Biochemist: The target is an SCP2 domain-containing protein from Thermotogota, possibly just one domain of it.

Target: MTAEKIARIIKEHFDEISVGDFSGTFQIIVHGETSEAFSFIFSEGKMEFAKGKIDNPDCTIETDEATFQALLEGTKRPMAAFMTGKLKVTGNLDLALKFGQMLG

Starting nanobody: QVQLQESGGGLVQAGGSLRLSCTYSGQTSSISAAGWFRQAPGKERETVATIVFRYNYPQYADAVKGRFTISRDNAKDTVYLEMNSLKPEDTAVYYCASASAGHGGTFKRNWGQGTQVTVSS

Computed backbone of the complex, before any changes:
């Protein structure tokens, strides 16, 4: 899955739902043949998505490509993915759970 | 450390009801979420219901929506699964699980040992 495809899917998903007042910074690490890093920054009703690492994210979420794709496509719920060991979550759990609700 | 113990399983006729209980002990203040999962013979463990404590927001697998209800009693450190209109397809070992804060800020999962639910036709 390319960063370009990921960005398009995310933009379409978040254009369809209200972000509201949600604020937080998220580092997503997706493991495949190589590890890819992505960032989500929510501020003032806007979401910024980029490839790359950010300093001091509120949450870091590590997952594999298949799980990340399933989450983006809506075929797997974030809490279910976490409970089955498909997500490693570090940092502010409340923000991570709220972020997951926005995806699903 | 957090330990989980399920109870309330048993044999019930189709159309019947059961209430499962999951009592957690140990460092229970670190628990942020819990869920029920099930595994039928020869199948992979699947999600039944989850609940996030701070938001009191339950989520359900499509197969159990409208029939099962997950709830929490914070005073008793217990999470429940009310199962109504049971079907033979609901026969499985039911597991409770929790998400809790761990050392170093990484969240951890804890599992119970399971309780058998058998629904006869």
């Amino acid at each position: 899955m390319t960063a370009e495809k990921i960005a398009r899917i995310i933009k379409e998903h978040f254009d369809e739902i209200s972000v509201g007042d949600f604020s937080g910074t998220f580092q997503i690490i997706v493991h495949g043949e190589t590890s890819e890093a992505f960032s989500f920054i929510f501020s003032e009703g806007k979401m910024e998505f980029a490839k790359g690492k950010i300093d001091n994210p509120d949450c870091t979420i590590e997952t594999d490509e298949a799980t990340f794709q399933a989450l983006l496509e809506g075929t797997k719920r974030p809490m279910a993915a976490f409970m089955t060991g498909k997500l490693k979550v570090t940092g502010n759990l409340d923000l991570a759970l709220k972020f997951g609700q926005m995806l699903g | 450390q957090v330990q989980l113990q399920e109870s309330g399983g048993g044999l019930v006729q189709a159309g019947g009801s059961l209430r499962l209980s999951c009592t957690y002990s140990g460092q229970t203040s670190s628990i942020s979420a819990a869920g029920w999962f099930r595994q039928a013979p020869g199948k992979e463990r699947e999600t039944v219901a989850t609940i996030v404590f701070r938001y009191n927001y339950p989520q359900y697998a499509d197969a159990v929506k409208g029939r099962f209800t997950i709830s929490r009693d914070n005073a008793k450190d217990t999470v429940y699964l009310e199962m109504n209109s049971l079907k033979p397809e609901d026969t499985a070992v039911y597991y409770c699980a929790s998400a809790s804060a761990g050392h170093g800020g990484t969240f951890k999962r804890n599992w119970g040992q399971g309780t058998q639910v058998t629904v006869s036709s």

Where is the site?

Structural biologist: It spans target helices around M83 and L97 and a strand around V89. Numbering is sequential along each chain, not by an antibody scheme. Every structure and binding effect here is predicted, not measured. The starting nanobody is our first reference, and it has no dependable pose, so its contacts are unknown.

Biochemist: The first round mutates the binder with T50H/V52L/Y57E in CDR2 and A99S in CDR3. What happens?

Structural biologist: Predicted binding is reduced. With no reliable pose on either side, contacts cannot say why.

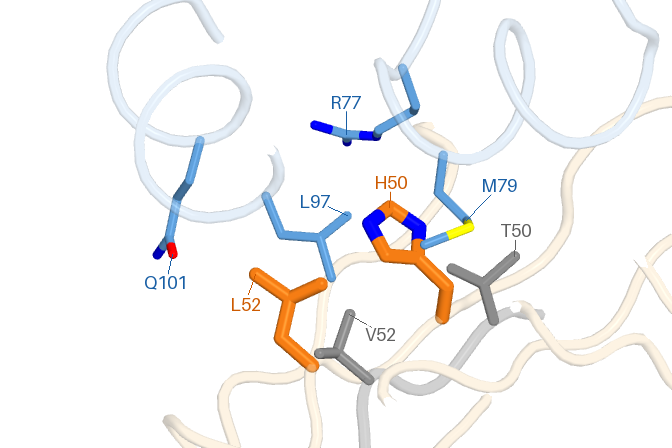
V52L and T50H near target R77, M79, L97 and Q101, with old side chains gray, new ones orange and target residues blue. Only one of the repeated predictions is pictured each time, with dashes for its possible hydrogen bonds; the description keeps to bonds found in a majority of the models.

Biochemist: What about G35K in CDR1 with G104T/R109W in CDR3?

Structural biologist: Again predicted binding is reduced. All three add bulk, but the placement is too uncertain to identify a clash.

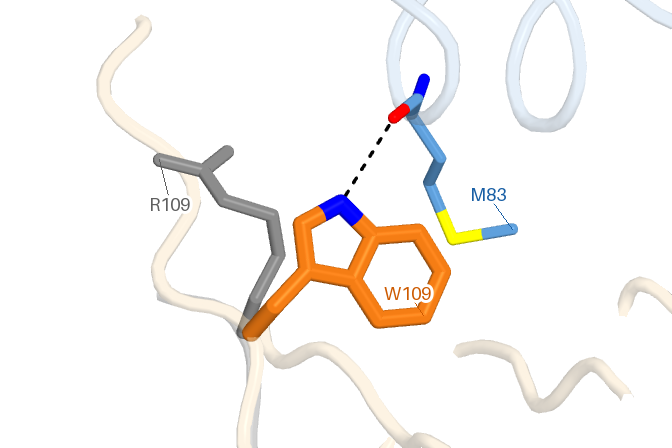
R109W near target M83, with the old binder overlaid on the new pose.

Biochemist: Y57F alone, removing a hydroxyl?

Structural biologist: Predicted binding is essentially unchanged, and the pose remains unsettled.

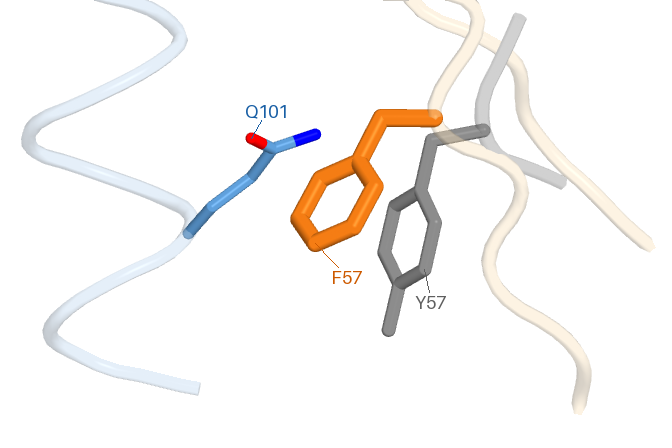
Y57F beside target Q101.

Biochemist: V52M, a longer hydrophobic side chain?

Structural biologist: That also leaves predicted binding about the same, with no trustworthy contacts.

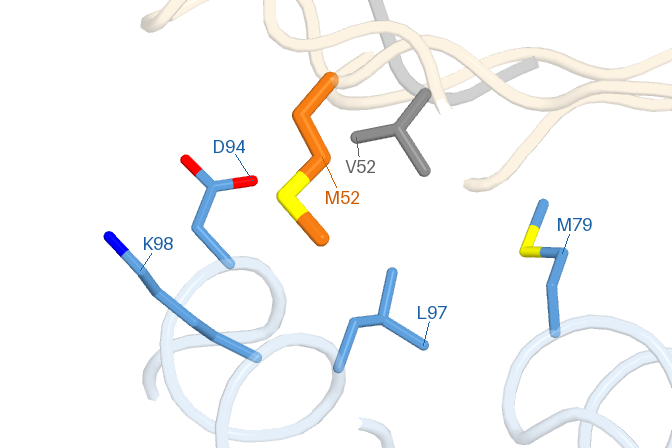
V52M near target M79, D94, L97 and K98.

Biochemist: And G104T by itself?

Structural biologist: Predicted binding is about unchanged. The earlier loss therefore probably involves G35K, R109W or the combination.

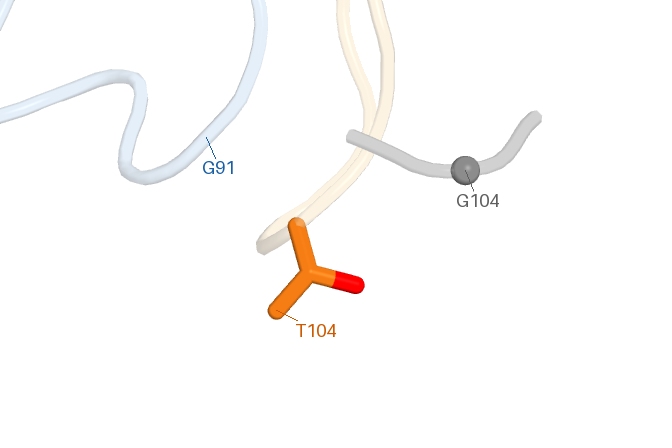
G104T near target G91, with the old binder superimposed.

Biochemist: How does T50K/Y55F/S98T, across CDR2 and CDR3, fare?

Structural biologist: With a new positive charge among the changes, predicted binding is reduced. The uncertain pose offers no explanation.

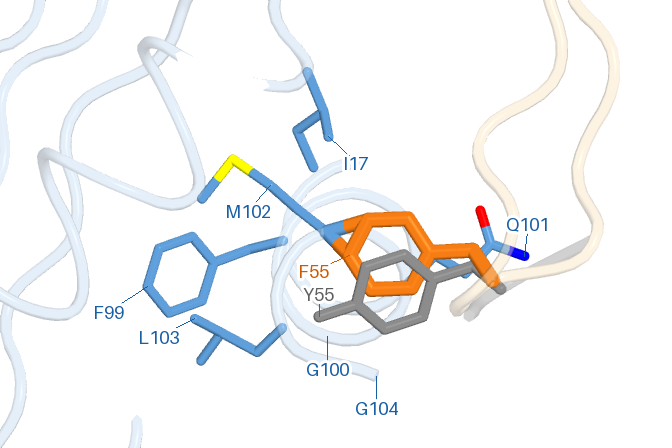
Y55F near target I17 and F99 through G104, with the old binder superimposed.

Biochemist: Suppose Y55F comes in G35A/Y55F/S98D instead?

Structural biologist: Then predicted binding is roughly unchanged, still without a defined pose. Y55F seems tolerable in this company.

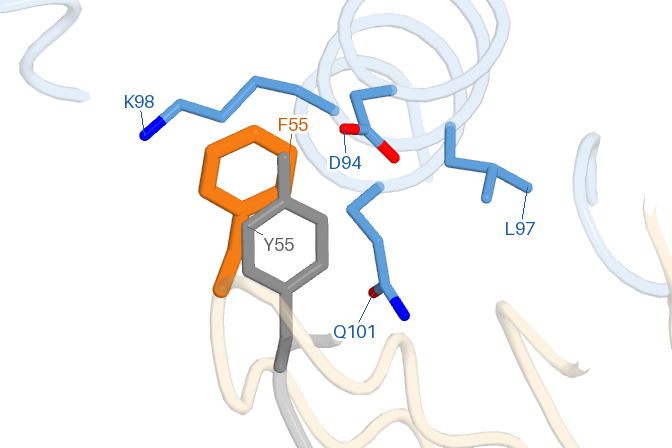
Y55F near target D94, L97, K98 and Q101.

Biochemist: S32T/R54Y/G105V/F107I, reaching all three CDRs?

Structural biologist: Predicted binding is reduced. CDR3 loses a flexible glycine and an aromatic ring, but no contact shows whether either matters.

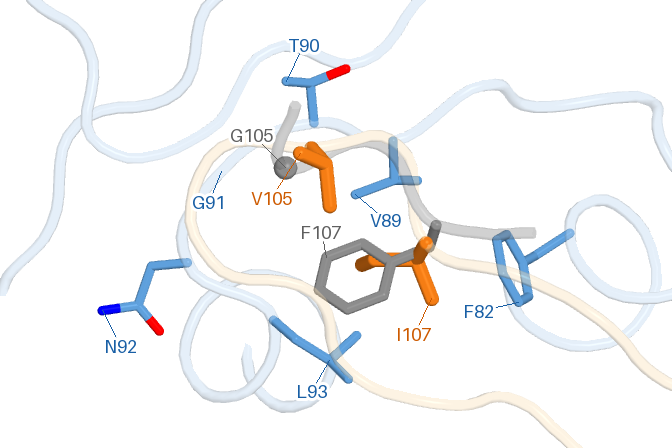
F107I and G105V near target F82 and V89 through L93.

Biochemist: S32V/G35F/A99N/F107H, in CDR1 and CDR3?

Structural biologist: Here too predicted binding is reduced, with no credible placement to interpret.

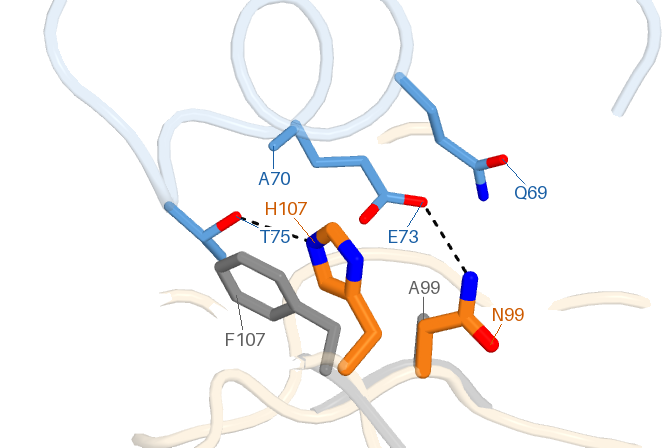
F107H and A99N near target Q69, A70, E73 and T75, with the old binder superimposed.

Biochemist: R54K/Y55H in CDR2 with A99G/G104M in CDR3?

Structural biologist: The result is reduced predicted binding, for reasons the unresolved pose cannot reveal. The starting sequence is still the reference.

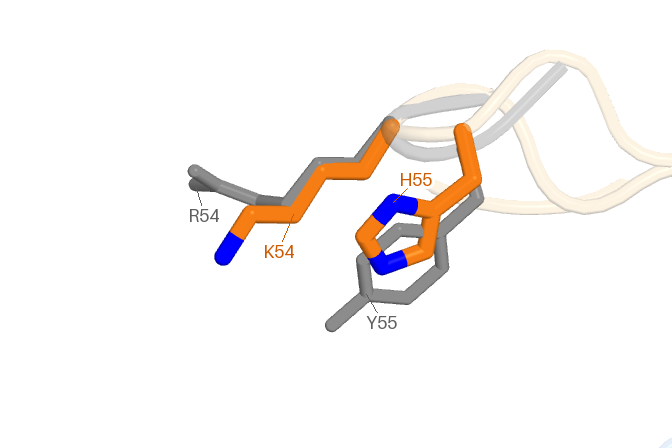
Y55H and R54K, with the old binder superimposed and no target residue close enough to draw.

Biochemist: What about A33P in CDR1 with F107Y/R109T in CDR3?

Structural biologist: Predicted binding is improved, and a defined pose emerges. Binder P33 rests against target M79, F82 and L97. Binder Y107 lies on F82, V89 and L93, pairs its backbone with V89 and hydrogen-bonds to the backbone of G91. Binder T109 sits against M83 and hydrogen-bonds to its backbone.

Proline may stiffen CDR1 while covering hydrophobic surface, and tyrosine and threonine can combine packing with polar bonds. No single mutation can be credited, and all three enter the reference.

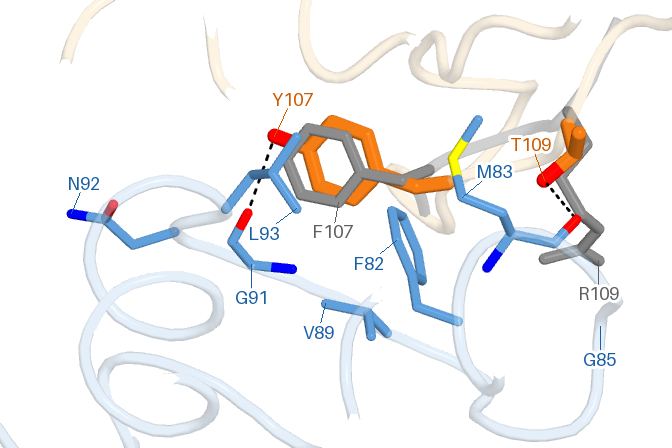
F107Y and R109T near target F82, M83, V89, G91 and L93.

Biochemist: Binder A97, at the base of CDR3, only grazes target M83. What does A97E do?

Structural biologist: Predicted binding is sharply reduced, and the pose is no longer dependable. A larger, charged side chain probably fits poorly beside that methionine.

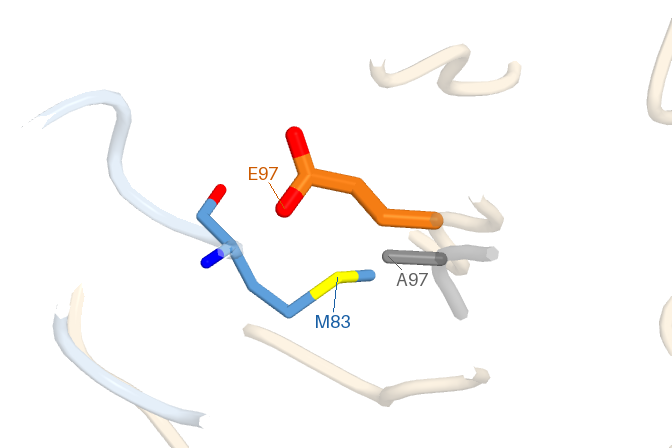
A97E beside target M83.

Biochemist: Binder V52 leans on target L97, while S98 brushes M83 and G104 brushes T90. What about V52T/S98N/G104L?

Structural biologist: Predicted binding is greatly reduced, leaving no clear pose. Threonine brings a hydroxyl to a hydrophobic contact, which may be costly, but crowding from the other two is also possible.

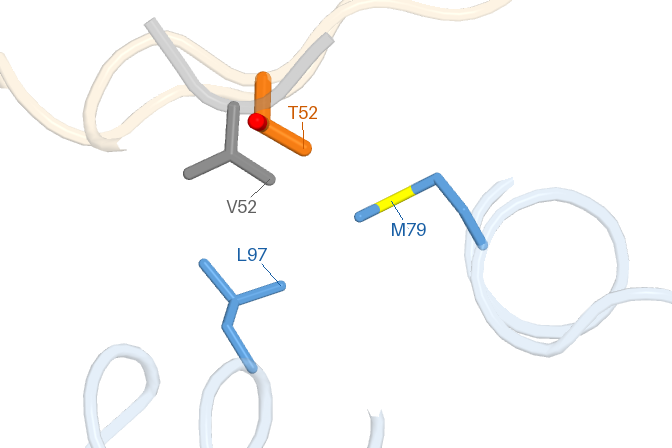
V52T near target M79 and L97.

Biochemist: V52L/G105W/T106V also alters that L97 contact. Binder G105 skims target V89, T90 and G91, and T106 touches K88 and hydrogen-bonds to T90. The outcome?

Structural biologist: Much reduced predicted binding, with the placement uncertain. Tryptophan may not fit where glycine runs along the strand, and valine lacks threonine's hydroxyl, though neither effect is isolated.

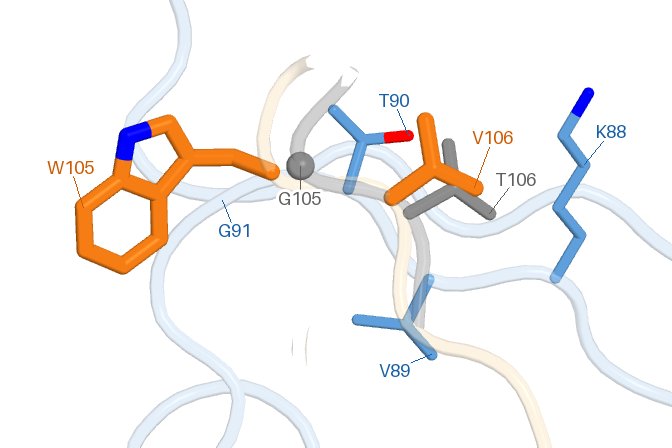
T106V and G105W near target K88 through G91.

Biochemist: Take T50V/S98Y/T106E/Y107L. Binder T50 contacts target M79, S98 is just within reach of M83, and T106 and Y107 hold the strand around V89.

Structural biologist: Predicted binding is reduced, and the pose becomes doubtful. Losing the tyrosine ring and hydroxyl is one plausible cause among four changes.

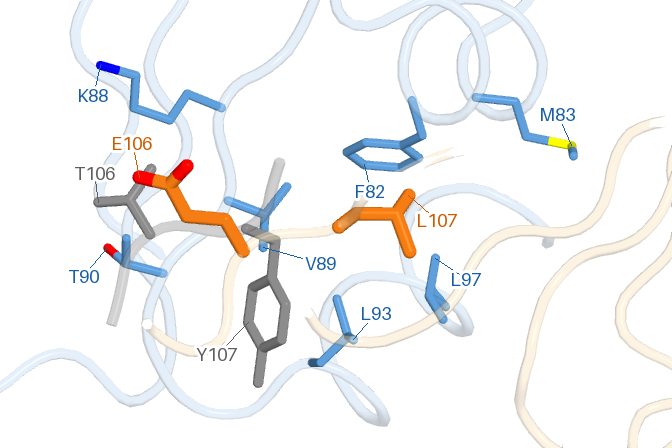
Y107L and T106E near target F82, K88, V89, T90 and L93.

Biochemist: And T109Y alone, where binder threonine touches target M83 and bonds to its backbone?

Structural biologist: Predicted binding is strongly reduced, with no firm pose. Tyrosine is probably too long to put its hydroxyl in the same place. The A33P/F107Y/R109T design remains the reference.

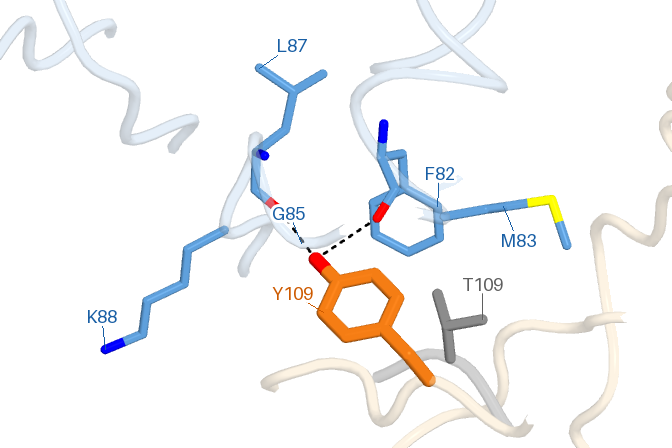
T109Y near target F82, M83, G85, L87 and K88.

Biochemist: Consider S32F/Y57F/A99V/T106R. Binder S32 grazes target L93, Y57 lies against Q101, A99 meets F82, and T106 contacts K88 and T90.

Structural biologist: Predicted binding is greatly improved, making this the reference. Binder F32 now rests on L93, V99 covers both F82 and M83, and F57 stays against Q101. R106 lies along T90, without threonine's hydrogen bond or K88 contact.

Elsewhere, binder I31 reaches D94 and T50 reaches M83, while Y55 hydrogen-bonds to D94 and R54 loses its salt bridge there. Fuller hydrophobic coverage is a likely reason, though the individual contributions are unknown.

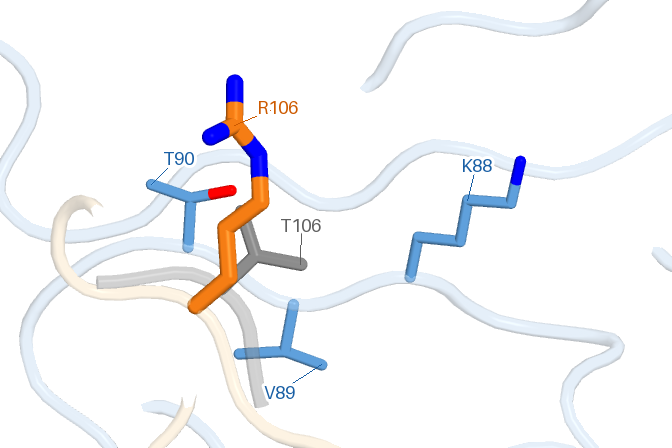
T106R near target K88, V89 and T90.

Biochemist: What does F57N do, given that the binder's ring sits against target Q101?

Structural biologist: Predicted binding is improved, and the mutation is kept. N57 has only a glancing contact with Q101, while binder Y55 gains one with L97. The ring seems dispensable beside this polar residue, and removing it may let CDR2 settle closer to the leucine.

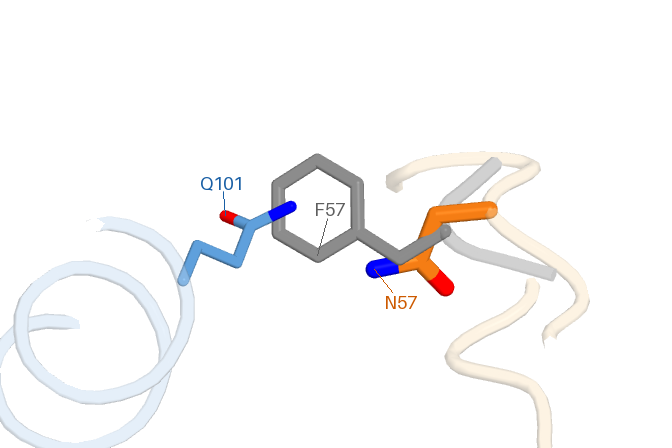
F57N beside target Q101.

Biochemist: Which design is best overall?

Structural biologist: The one carrying S32F/A33P/Y57N/A99V/T106R/F107Y/R109T. Its predicted binding is greatly improved over the start, and its modelled interface is well defined.

Final nanobody: QVQLQESGGGLVQAGGSLRLSCTYSGQTSSIFPAGWFRQAPGKERETVATIVFRYNNPQYADAVKGRFTISRDNAKDTVYLEMNSLKPEDTAVYYCASVSAGHGGRYKTNWGQGTQVTVSS

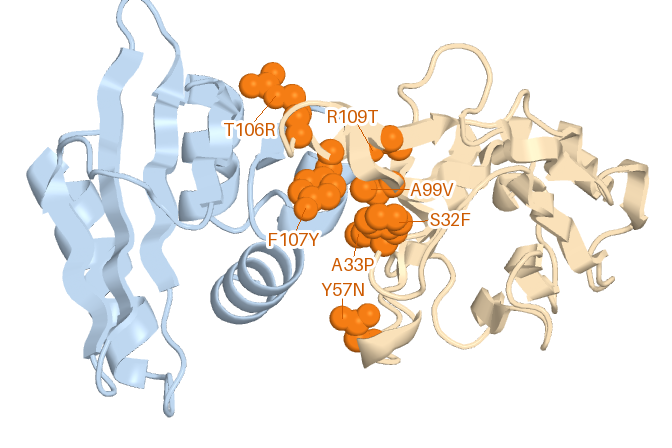
The final complex, with the target pale blue, the binder pale orange and side chains that differ from the start as orange spheres.

Biochemist: So what does this target want from a binder?

Structural biologist: The predictions favor hydrophobic coverage of target M79, F82, M83, L93 and L97. The binder supplies it through I31, F32 and P33 in CDR1, V52 and Y55 in CDR2, and V99 in CDR3, helped by T50 and framework F37.

They also favor well-placed polar groups. Tyrosine at binder 107 combines packing with bonds to the target's backbone at V89 and G91, and a compact threonine at 109 reaches the backbone of M83. In the final model, binder Y55 hydrogen-bonds to D94, R106 forms a salt bridge with E62, and the backbone of framework Y60 bonds to R77, although binder K65 brings a like charge near that arginine. At binder 57, asparagine is preferred to phenylalanine.

The clearest things to avoid are glutamate at binder 97 and a bulky ring at 109. Large residues at 104 and 105, threonine at 52 and leucine at 107 are also suspect, but only from combined mutations.